# Designing a nanobody against L-rhamnose mutarotase

The target, a bacterial L-rhamnose mutarotase: MLRKAFVMQVYPDCHETYQQRHSPVWPELEQTLKAHGAHHYSIYLDEQRSLLFACVEIESEERWEAIAQTEICQRWWASMRELMPSNADNSPVSQPLKPVFYLE

The starting nanobody, numbered sequentially like the target: QVQLQESGGGLVQPGGSLRLSCAASGSIRGIFEMGWYRQAPGKQREQVATILLDVFTDYADSVKGRFTISRDNAKNTVYLQMNSLKPEDTAVYYCNAKFNDYGGDSYDSWGQGTQVTVSS

Folding the sequences together gives this model.
């Protein structure tokens, strides 16, 4: 298992909408994430700075990266682009974080 | 649709300090990165320092430990504190902002530049 963490941003006026769209995420997206080996995927919001802190455990980099090529992920990104800073391919602008500690 | 205005350039002796400012106006909601680039005569423009998502900084190796990028609480102004200046830091310094429009496309906006000259 590999552990990834990264930071994204949600627009200040979109906090509630962002949370509502993850309560729940689309069932097909959830199944696609699980089928590609994603586990323990969590996202936390710093409301004061409008930052999103995400953590996920993945089975492999290749399977994780393959999610981006799926139609469901591309549709999800397109639906979310109005809520958050996004790249040209609609993926969220993000910053990977360096792991410094983990306790099982 | 983002306008950038630089200030703070000038002439300084080696070892001196300057502080550049860049104020952003217009459609600032979609800005996700701001930074400073520089171009010396006859050279390509190069990244100096950037701040992503208002918190994550990146620096060119040639300026690490000497330059510091920061922003104020309003998120509309970015600063570059330049210490221990060297003649090779002489350049026009440009402010840059990367932003999304409502269509989700990513764009750059550039300031007009401010001259920094380091000479004895």
């Amino acid at each position: 298992m590999l552990r990834k963490a990264f930071v994204m941003q949600v627009y200040p006026d979109c906090h509630e909408t962002y949370q509502q769209r993850h309560s729940p995420v689309w069932p097909e997206l959830e199944q696609t994430l699980k089928a590609h080996g994603a586990h323990h995927y969590s996202i936390y919001l710093d409301e004061q700075r409008s930052l999103l802190f995400a953590c996920v455990e993945i089975e492999s980099e290749e399977r994780w990266e393959a999610i981006a090529q799926t139609e469901i992920c591309q549709r999800w990104w397109a639906s979310m682009r109005e809520l958050m800073p996004s790249n040209a391919d609609n993926s969220p602008v993000s910053q990977p974080l360096k792991p410094v500690f983990y306790l099982e | 649709q983002v306008q950038l205005q630089e200030s703070g350039g000038g002439l300084v002796q080696p070892g001196g300090s300057l502080r550049l400012s860049c104020a952003a106006s217009g459609s600032i909601r979609g800005i996700f990165e701001m930074g400073w680039y520089r171009q010396a005569p006859g050279k390509q423009r190069e990244q100096v320092a950037t701040i992503l998502l208002d918190v994550f900084t990146d620096y060119a190796d040639s300026v690490k430990g000497r330059f510091t990028i920061s922003r104020d609480n309003a998120k509309n102004t970015v600063y570059l504190q330049m210490n221990s200046l060297k003649p090779e830091d002489t350049a026009v310094y440009y402010c840059n902002a990367k932003f999304n429009d409502y269509g989700g496309d990513s764009y750059d906006s550039w300031g007009q530049g401010t001259q920094v000259t380091v000479s004895s």

All structures and binding effects here are computed rather than measured, and they may be mistaken.

## The CDR2 and CDR3 loops

What happens when the nanobody's CDR2 takes the mutation F56Y? Predicted binding is greatly reduced. F56 lies against the target's V7, Q95 and L97, but with tyrosine there the nanobody can no longer be placed reliably. Tyrosine adds only a hydroxyl, so this partly greasy patch may lack either the room or a hydrogen-bond partner for it. The starting sequence remains the working design.

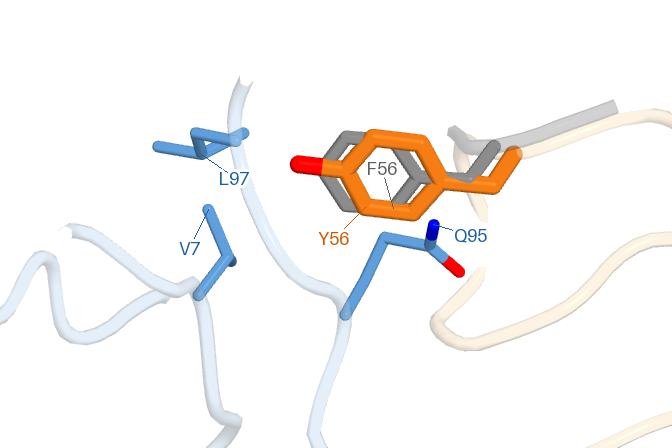
F56Y beside the target's V7, Q95 and L97, with the old side chain in gray, the new one in orange and target residues in blue. These views use one predicted model apiece and draw its polar contacts as dashes; the text follows the consensus of the predictions, so the two can differ.

How does Y102K+G103R, in CDR3, compare? The modelled interaction gets stronger, and this variant becomes the working design. Binder position 102 has no lasting contact before or after, and R103 makes the same backbone hydrogen bond to the target's helical R81 that glycine did. The contacts do not explain the gain, and neither mutation can be credited alone.

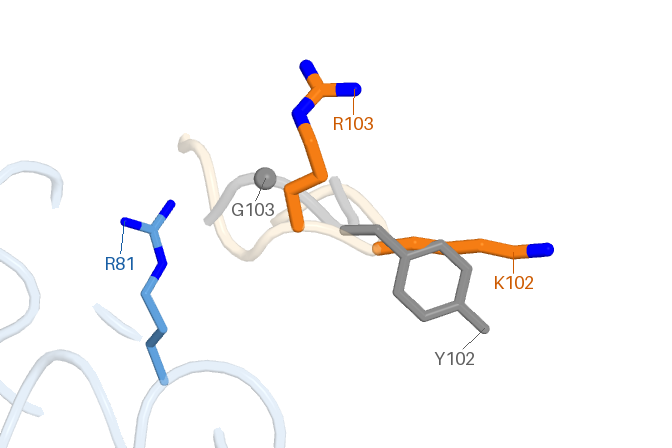
Y102K+G103R with the target's R81.

And L53Y, back in CDR2? Predicted binding is improved, so the mutation is carried forward. The binder's leucine rests on the target's M8, Q9 and V93. Tyrosine keeps these, reaches L51 and P85, and hydrogen-bonds to the backbone of V93. Elsewhere, the binder's N100 gains a hydrogen bond to the target's Y11, and its S106 settles against the target's N87. The benefit may come from the ring's reach, from these adjustments, or from both.

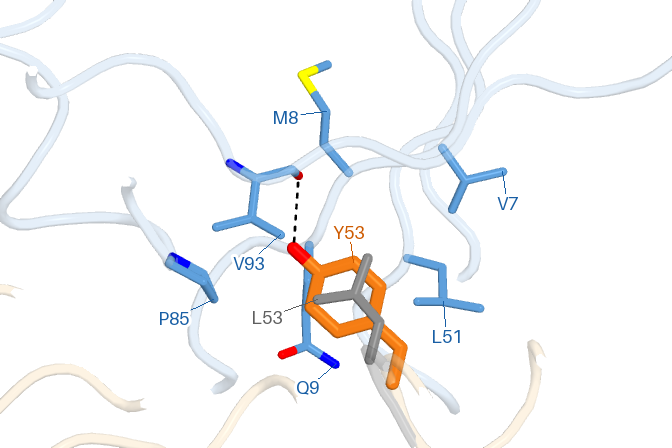
L53Y among the target's V7, M8, Q9, L51, P85 and V93.

What does S106M+Y107G do in CDR3? Predicted binding is stronger, and both mutations join the working design. The binder's S106 hydrogen-bonds to the backbone of the target's S86 and touches N87. Methionine gives up that bond and lies across N87 and A88, while binder position 107 has no steady contact either way. A longer side chain may cover this target loop better, though glycine could also help by letting CDR3 bend.

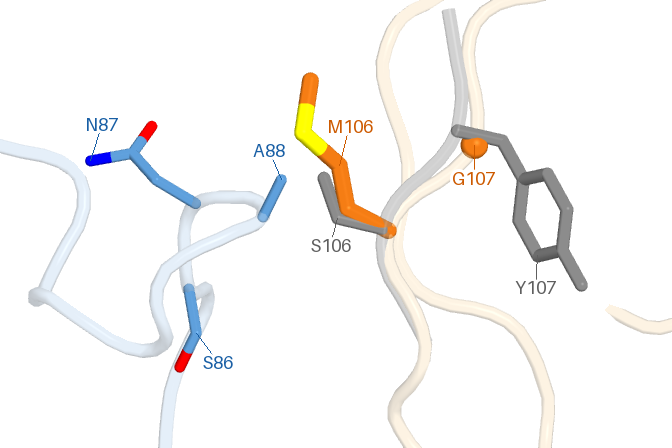
S106M+Y107G near the target's S86, N87 and A88.

## CDR1 and its neighboring loops

Does E33Y, in CDR1, make a difference? Predicted binding is essentially unchanged. Neither glutamate nor tyrosine makes a lasting contact with the target, which probably explains why exchanging a charge for a ring matters so little. The working design keeps E33.

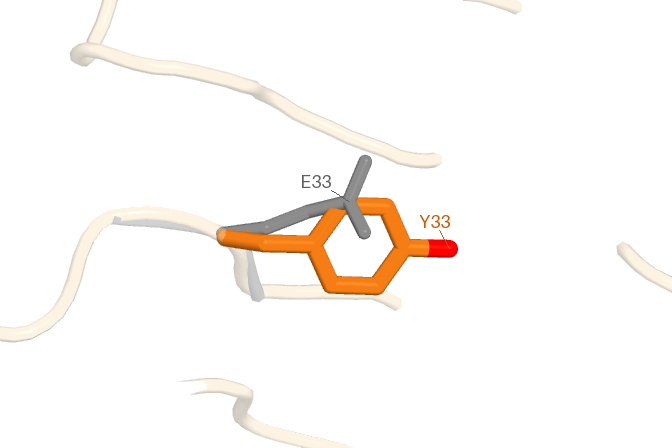
E33Y, with no target residue close enough to be drawn.

What about Y53L+F56E in CDR2? The modelled interaction gets much weaker, and the variant is set aside. The nanobody shifts on the target. Leucine at binder position 53 touches only the target's V93 and S94, without tyrosine's wider footprint or hydrogen bond, and E56 loses the ring's hold on the target's V7, Q95 and L97. A carboxylate is costly to bury beside hydrocarbon, but this variant alone cannot divide the blame.

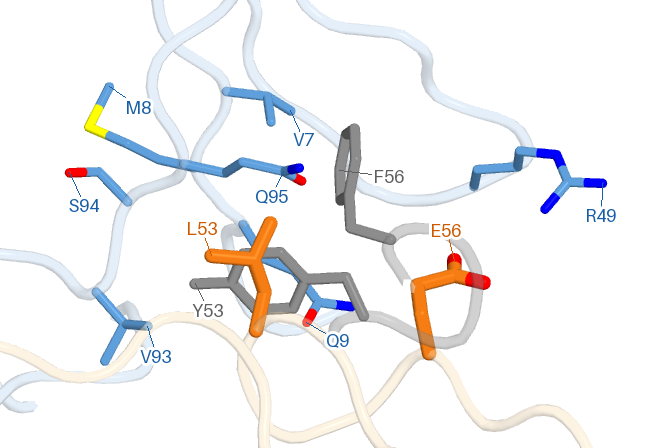
Y53L+F56E with the target's V7, M8, Q9, R49, V93, S94 and Q95.

How does the nanobody fare with R29I+G104P, spanning CDR1 and CDR3? Predicted binding is far weaker, so neither mutation is kept. In the working design, R29 leans on the target's Y11 and forms a salt bridge with D13, while the binder's G104 backbone hydrogen-bonds to the target's R81. The variant finds no dependable binding position. Isoleucine cannot form a salt bridge, and proline stiffens the backbone and removes its amide hydrogen, so either could be responsible.

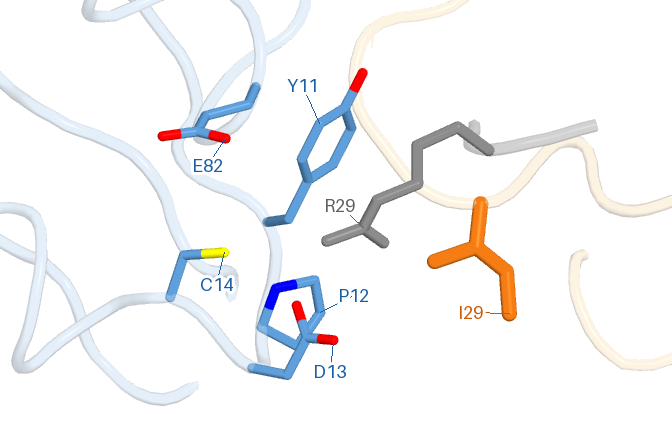
R29I, laid onto the working design's pose, with the target's Y11, P12, D13, C14 and E82.

## Along the target's P85 to A88 loop

What follows from M106R in CDR3? Predicted binding stays about the same, and M106 is retained. Arginine lies against the target's N87 and A88 just as methionine does. Both have long, flexible stems, which suggests that this spot uses the stem and cares little about the charge at its tip.

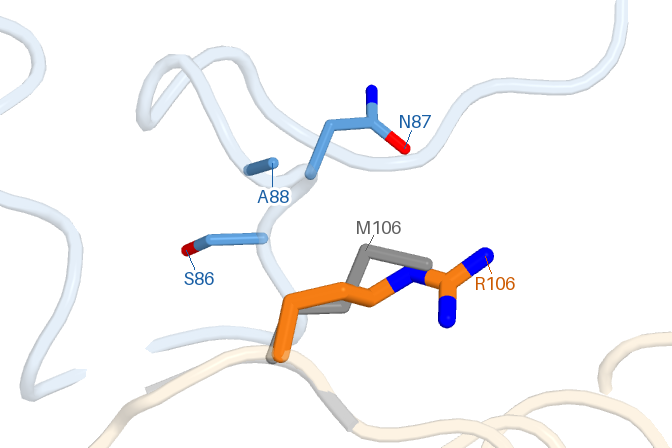
M106R beside the target's S86, N87 and A88.

And F32Y, in CDR1? The modelled interaction gets weaker, so the working design keeps F32. Both rings sit against the target's P85 and V93, and the contacts alone do not account for the loss. One possibility is that the hydroxyl sheds water near these nonpolar residues without gaining a hydrogen bond in return.

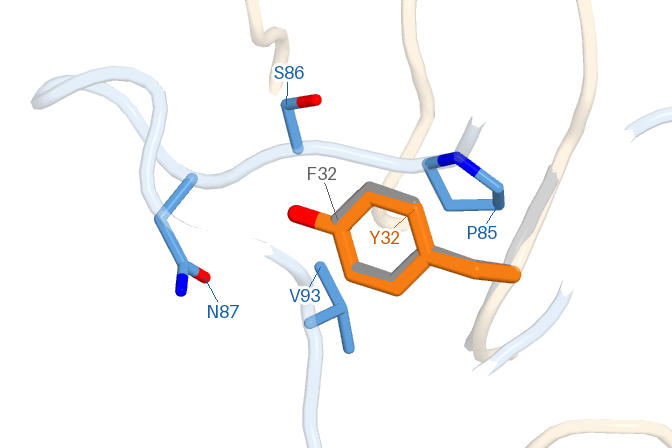
F32Y with the target's P85, S86, N87 and V93.

What is the effect of N100H in CDR3? Predicted binding is sharply reduced, and the mutation is dropped. The binder's N100 hydrogen-bonds to both the target's Y11 and the backbone of S86. With histidine, the arrangement of the complex becomes uncertain. Histidine can also donate and accept hydrogen bonds, but its bulkier ring probably cannot match the geometry of the small amide.

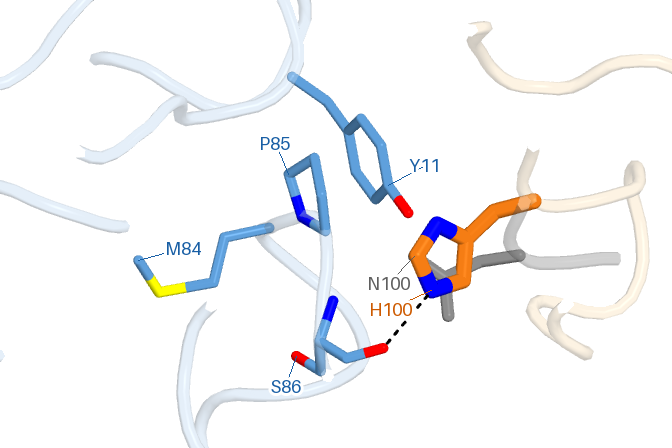
N100H among the target's Y11, M84, P85 and S86.

## Around the target's Q9 and Y11

What does Y53L do by itself? Predicted binding is improved, and leucine returns to the working design. It gives up tyrosine's contacts with the target's L51 and P85 and the hydrogen bond to V93, while still resting on M8, Q9 and V93. Its CDR2 neighbors now engage: D54 hydrogen-bonds to the target's Q9, and V55 meets the target's L51. The smaller side chain may let the loop settle closer.

The opposite mutation helped earlier, before S106M+Y107G, so the preference here may depend on the rest of the nanobody. This result also points to F56E as the source of the loss in Y53L+F56E.

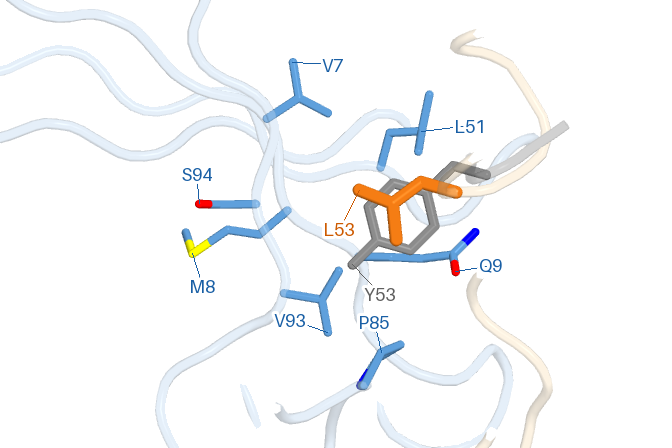
Y53L among the target's V7, M8, Q9, L51, P85, V93 and S94.

How about R29L in CDR1? Predicted binding is much weaker, and R29 stays. No reliable placement emerges once arginine's contact with the target's Y11 and its salt bridge to D13 are taken away. Leucine offers hydrocarbon but neither the reach nor the positive charge. Since this mutation comes alone, it shows that replacing R29 can be enough to undo the modelled complex.

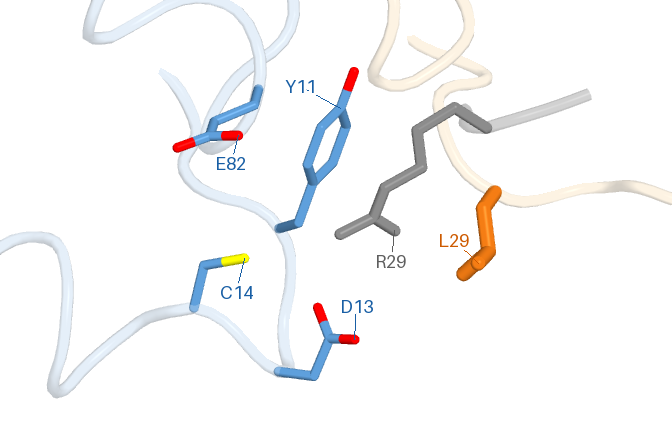
R29L near the target's Y11, D13, C14 and E82.

Where does R29N+N100M leave the design? The modelled interaction gets far weaker, and both mutations are discarded. The nanobody again has no well-defined position. Asparagine at 29 is polar but short and neutral, a poor partner for the target's D13. Methionine at 100 cannot reproduce the amide's hydrogen bonds to the target's Y11 and S86. Both positions have proved sensitive singly, so either or both may contribute.

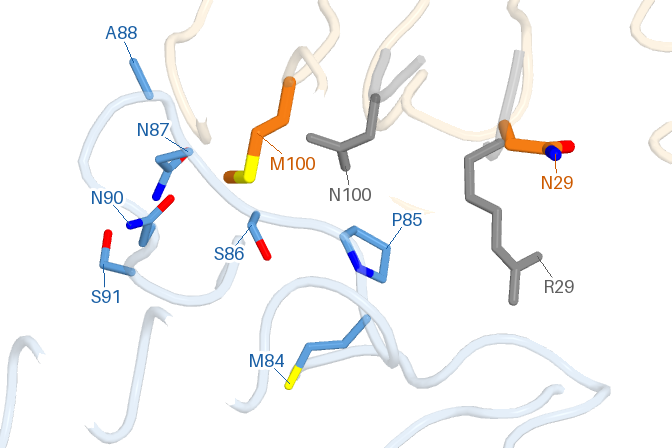
R29N+N100M, laid onto the working design's pose, with the target's M84, P85, S86, N87, A88, N90 and S91.

What comes of D54Y in CDR2? Predicted binding is reduced, so D54 remains. Aspartate hydrogen-bonds to the target's Q9, whereas tyrosine merely rests against it, and the binder's V55 loses touch with the target's L51. The ring seems to trade a specific polar bond for bulk that nudges its neighbor away.

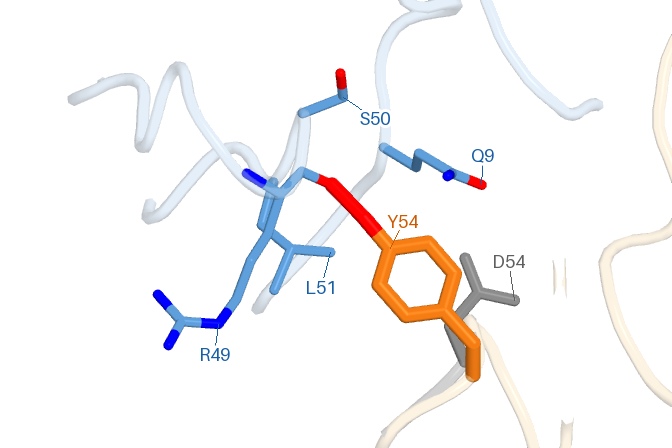
D54Y with the target's Q9, R49, S50 and L51.

## CDR3 and the target's R81

What if CDR3 takes R103G+M106S? Predicted binding is greatly reduced, and the working design stands. G103 only grazes the target's R81, where arginine made a backbone hydrogen bond, and S106 keeps the target's A88 but loses N87. Elsewhere the binder's F32 leaves the target's P85, L53 leaves Q9, and N100 loses its bond to Y11, though it gains close contact with S86.

Glycine at 103 made the backbone bond in the starting design, so it is capable of doing so. With G104 and G107 nearby, it may now leave CDR3 too flexible, but its effect cannot be separated from that of the shorter side chain at 106.

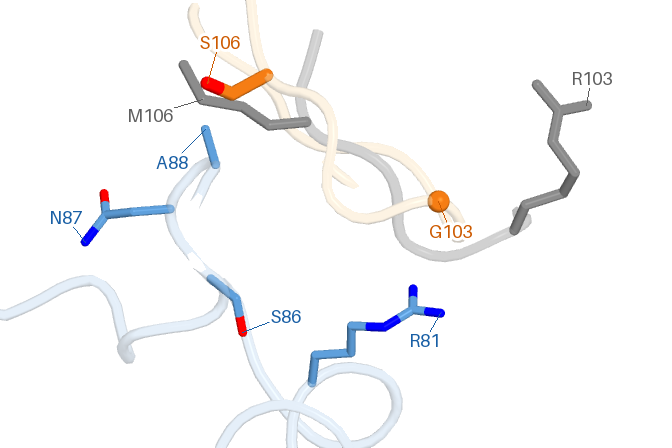
R103G+M106S with the target's R81, S86, N87 and A88.

And R29M+R103A, across CDR1 and CDR3? Predicted binding is far weaker, so neither is adopted. The variant cannot be placed with any certainty. Methionine approaches arginine's length but has no charge to pair with the target's D13. Alanine could in principle keep the backbone bond to the target's R81. Given R29L, position 29 is a plausible cause, and the effect of R103A alone stays unknown.

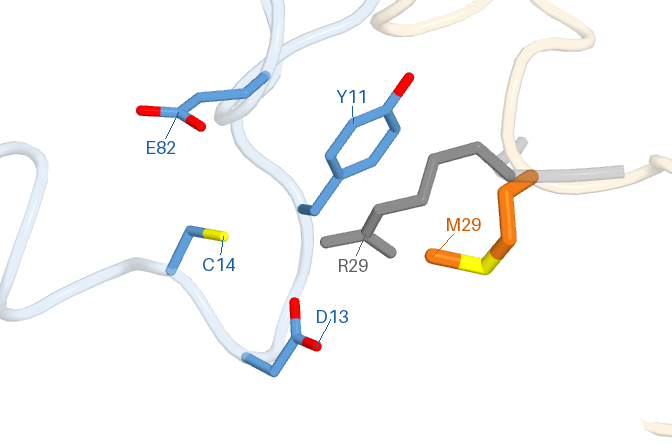
R29M, laid onto the working design's pose, with the target's Y11, D13, C14 and E82.

What does G104L do in CDR3? The modelled interaction gets much weaker, and G104 is kept. This glycine now only brushes the target's R81, yet with leucine no trustworthy arrangement is found. So light a contact hardly explains the loss. More likely the loop needs glycine's small size or backbone freedom, which would also fit the result with R29I+G104P.

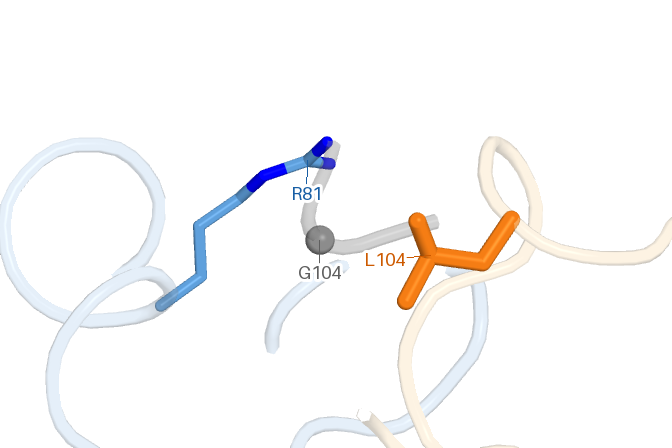
G104L, laid onto the working design's pose, near the target's R81.

## What this target wants

The best design carries Y102K+G103R+S106M+Y107G, with position 53 back at its original leucine. Its predicted binding is far stronger than the starting nanobody's, and its interface is modelled with confidence.

Its sequence: QVQLQESGGGLVQPGGSLRLSCAASGSIRGIFEMGWYRQAPGKQREQVATILLDVFTDYADSVKGRFTISRDNAKNTVYLQMNSLKPEDTAVYYCNAKFNDKRGDMGDSWGQGTQVTVSS

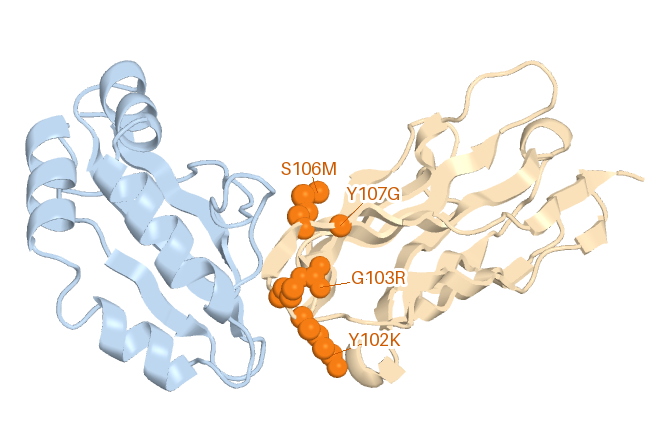
The final complex, with the target in pale blue, the binder in pale orange and side chains that differ from the start as orange spheres.

The predictions favor a long, positive side chain at binder position 29, where arginine meets the target's Y11 and D13, and a small amide at 100, bonding to the target's Y11 and S86 backbone. They favor phenylalanine at binder positions 32 and 56, the first against the target's P85 and V93, the second against V7, Q95 and L97.

In the rest of CDR2, they favor L53 on the target's M8, Q9 and V93, with D54 bonding to Q9 and V55 touching L51. Tyrosine at 53 is preferred only in an earlier background.

In CDR3, the target's R81 is held by the binder's R103 backbone and a salt bridge from the binder's D105, which was never varied. The predictions favor glycine at 104 and accept a long side chain, methionine or arginine, at 106 over the target's N87 and A88. K102 and G107 arrived in favorable pairs, but their own contributions are unknown.

The changes to avoid in the binder, by these predictions, are removing the charge at 29, adding a hydroxyl at 32 or 56, putting an acid at 56, enlarging 54, 100 or 104, and shrinking 103 and 106 together.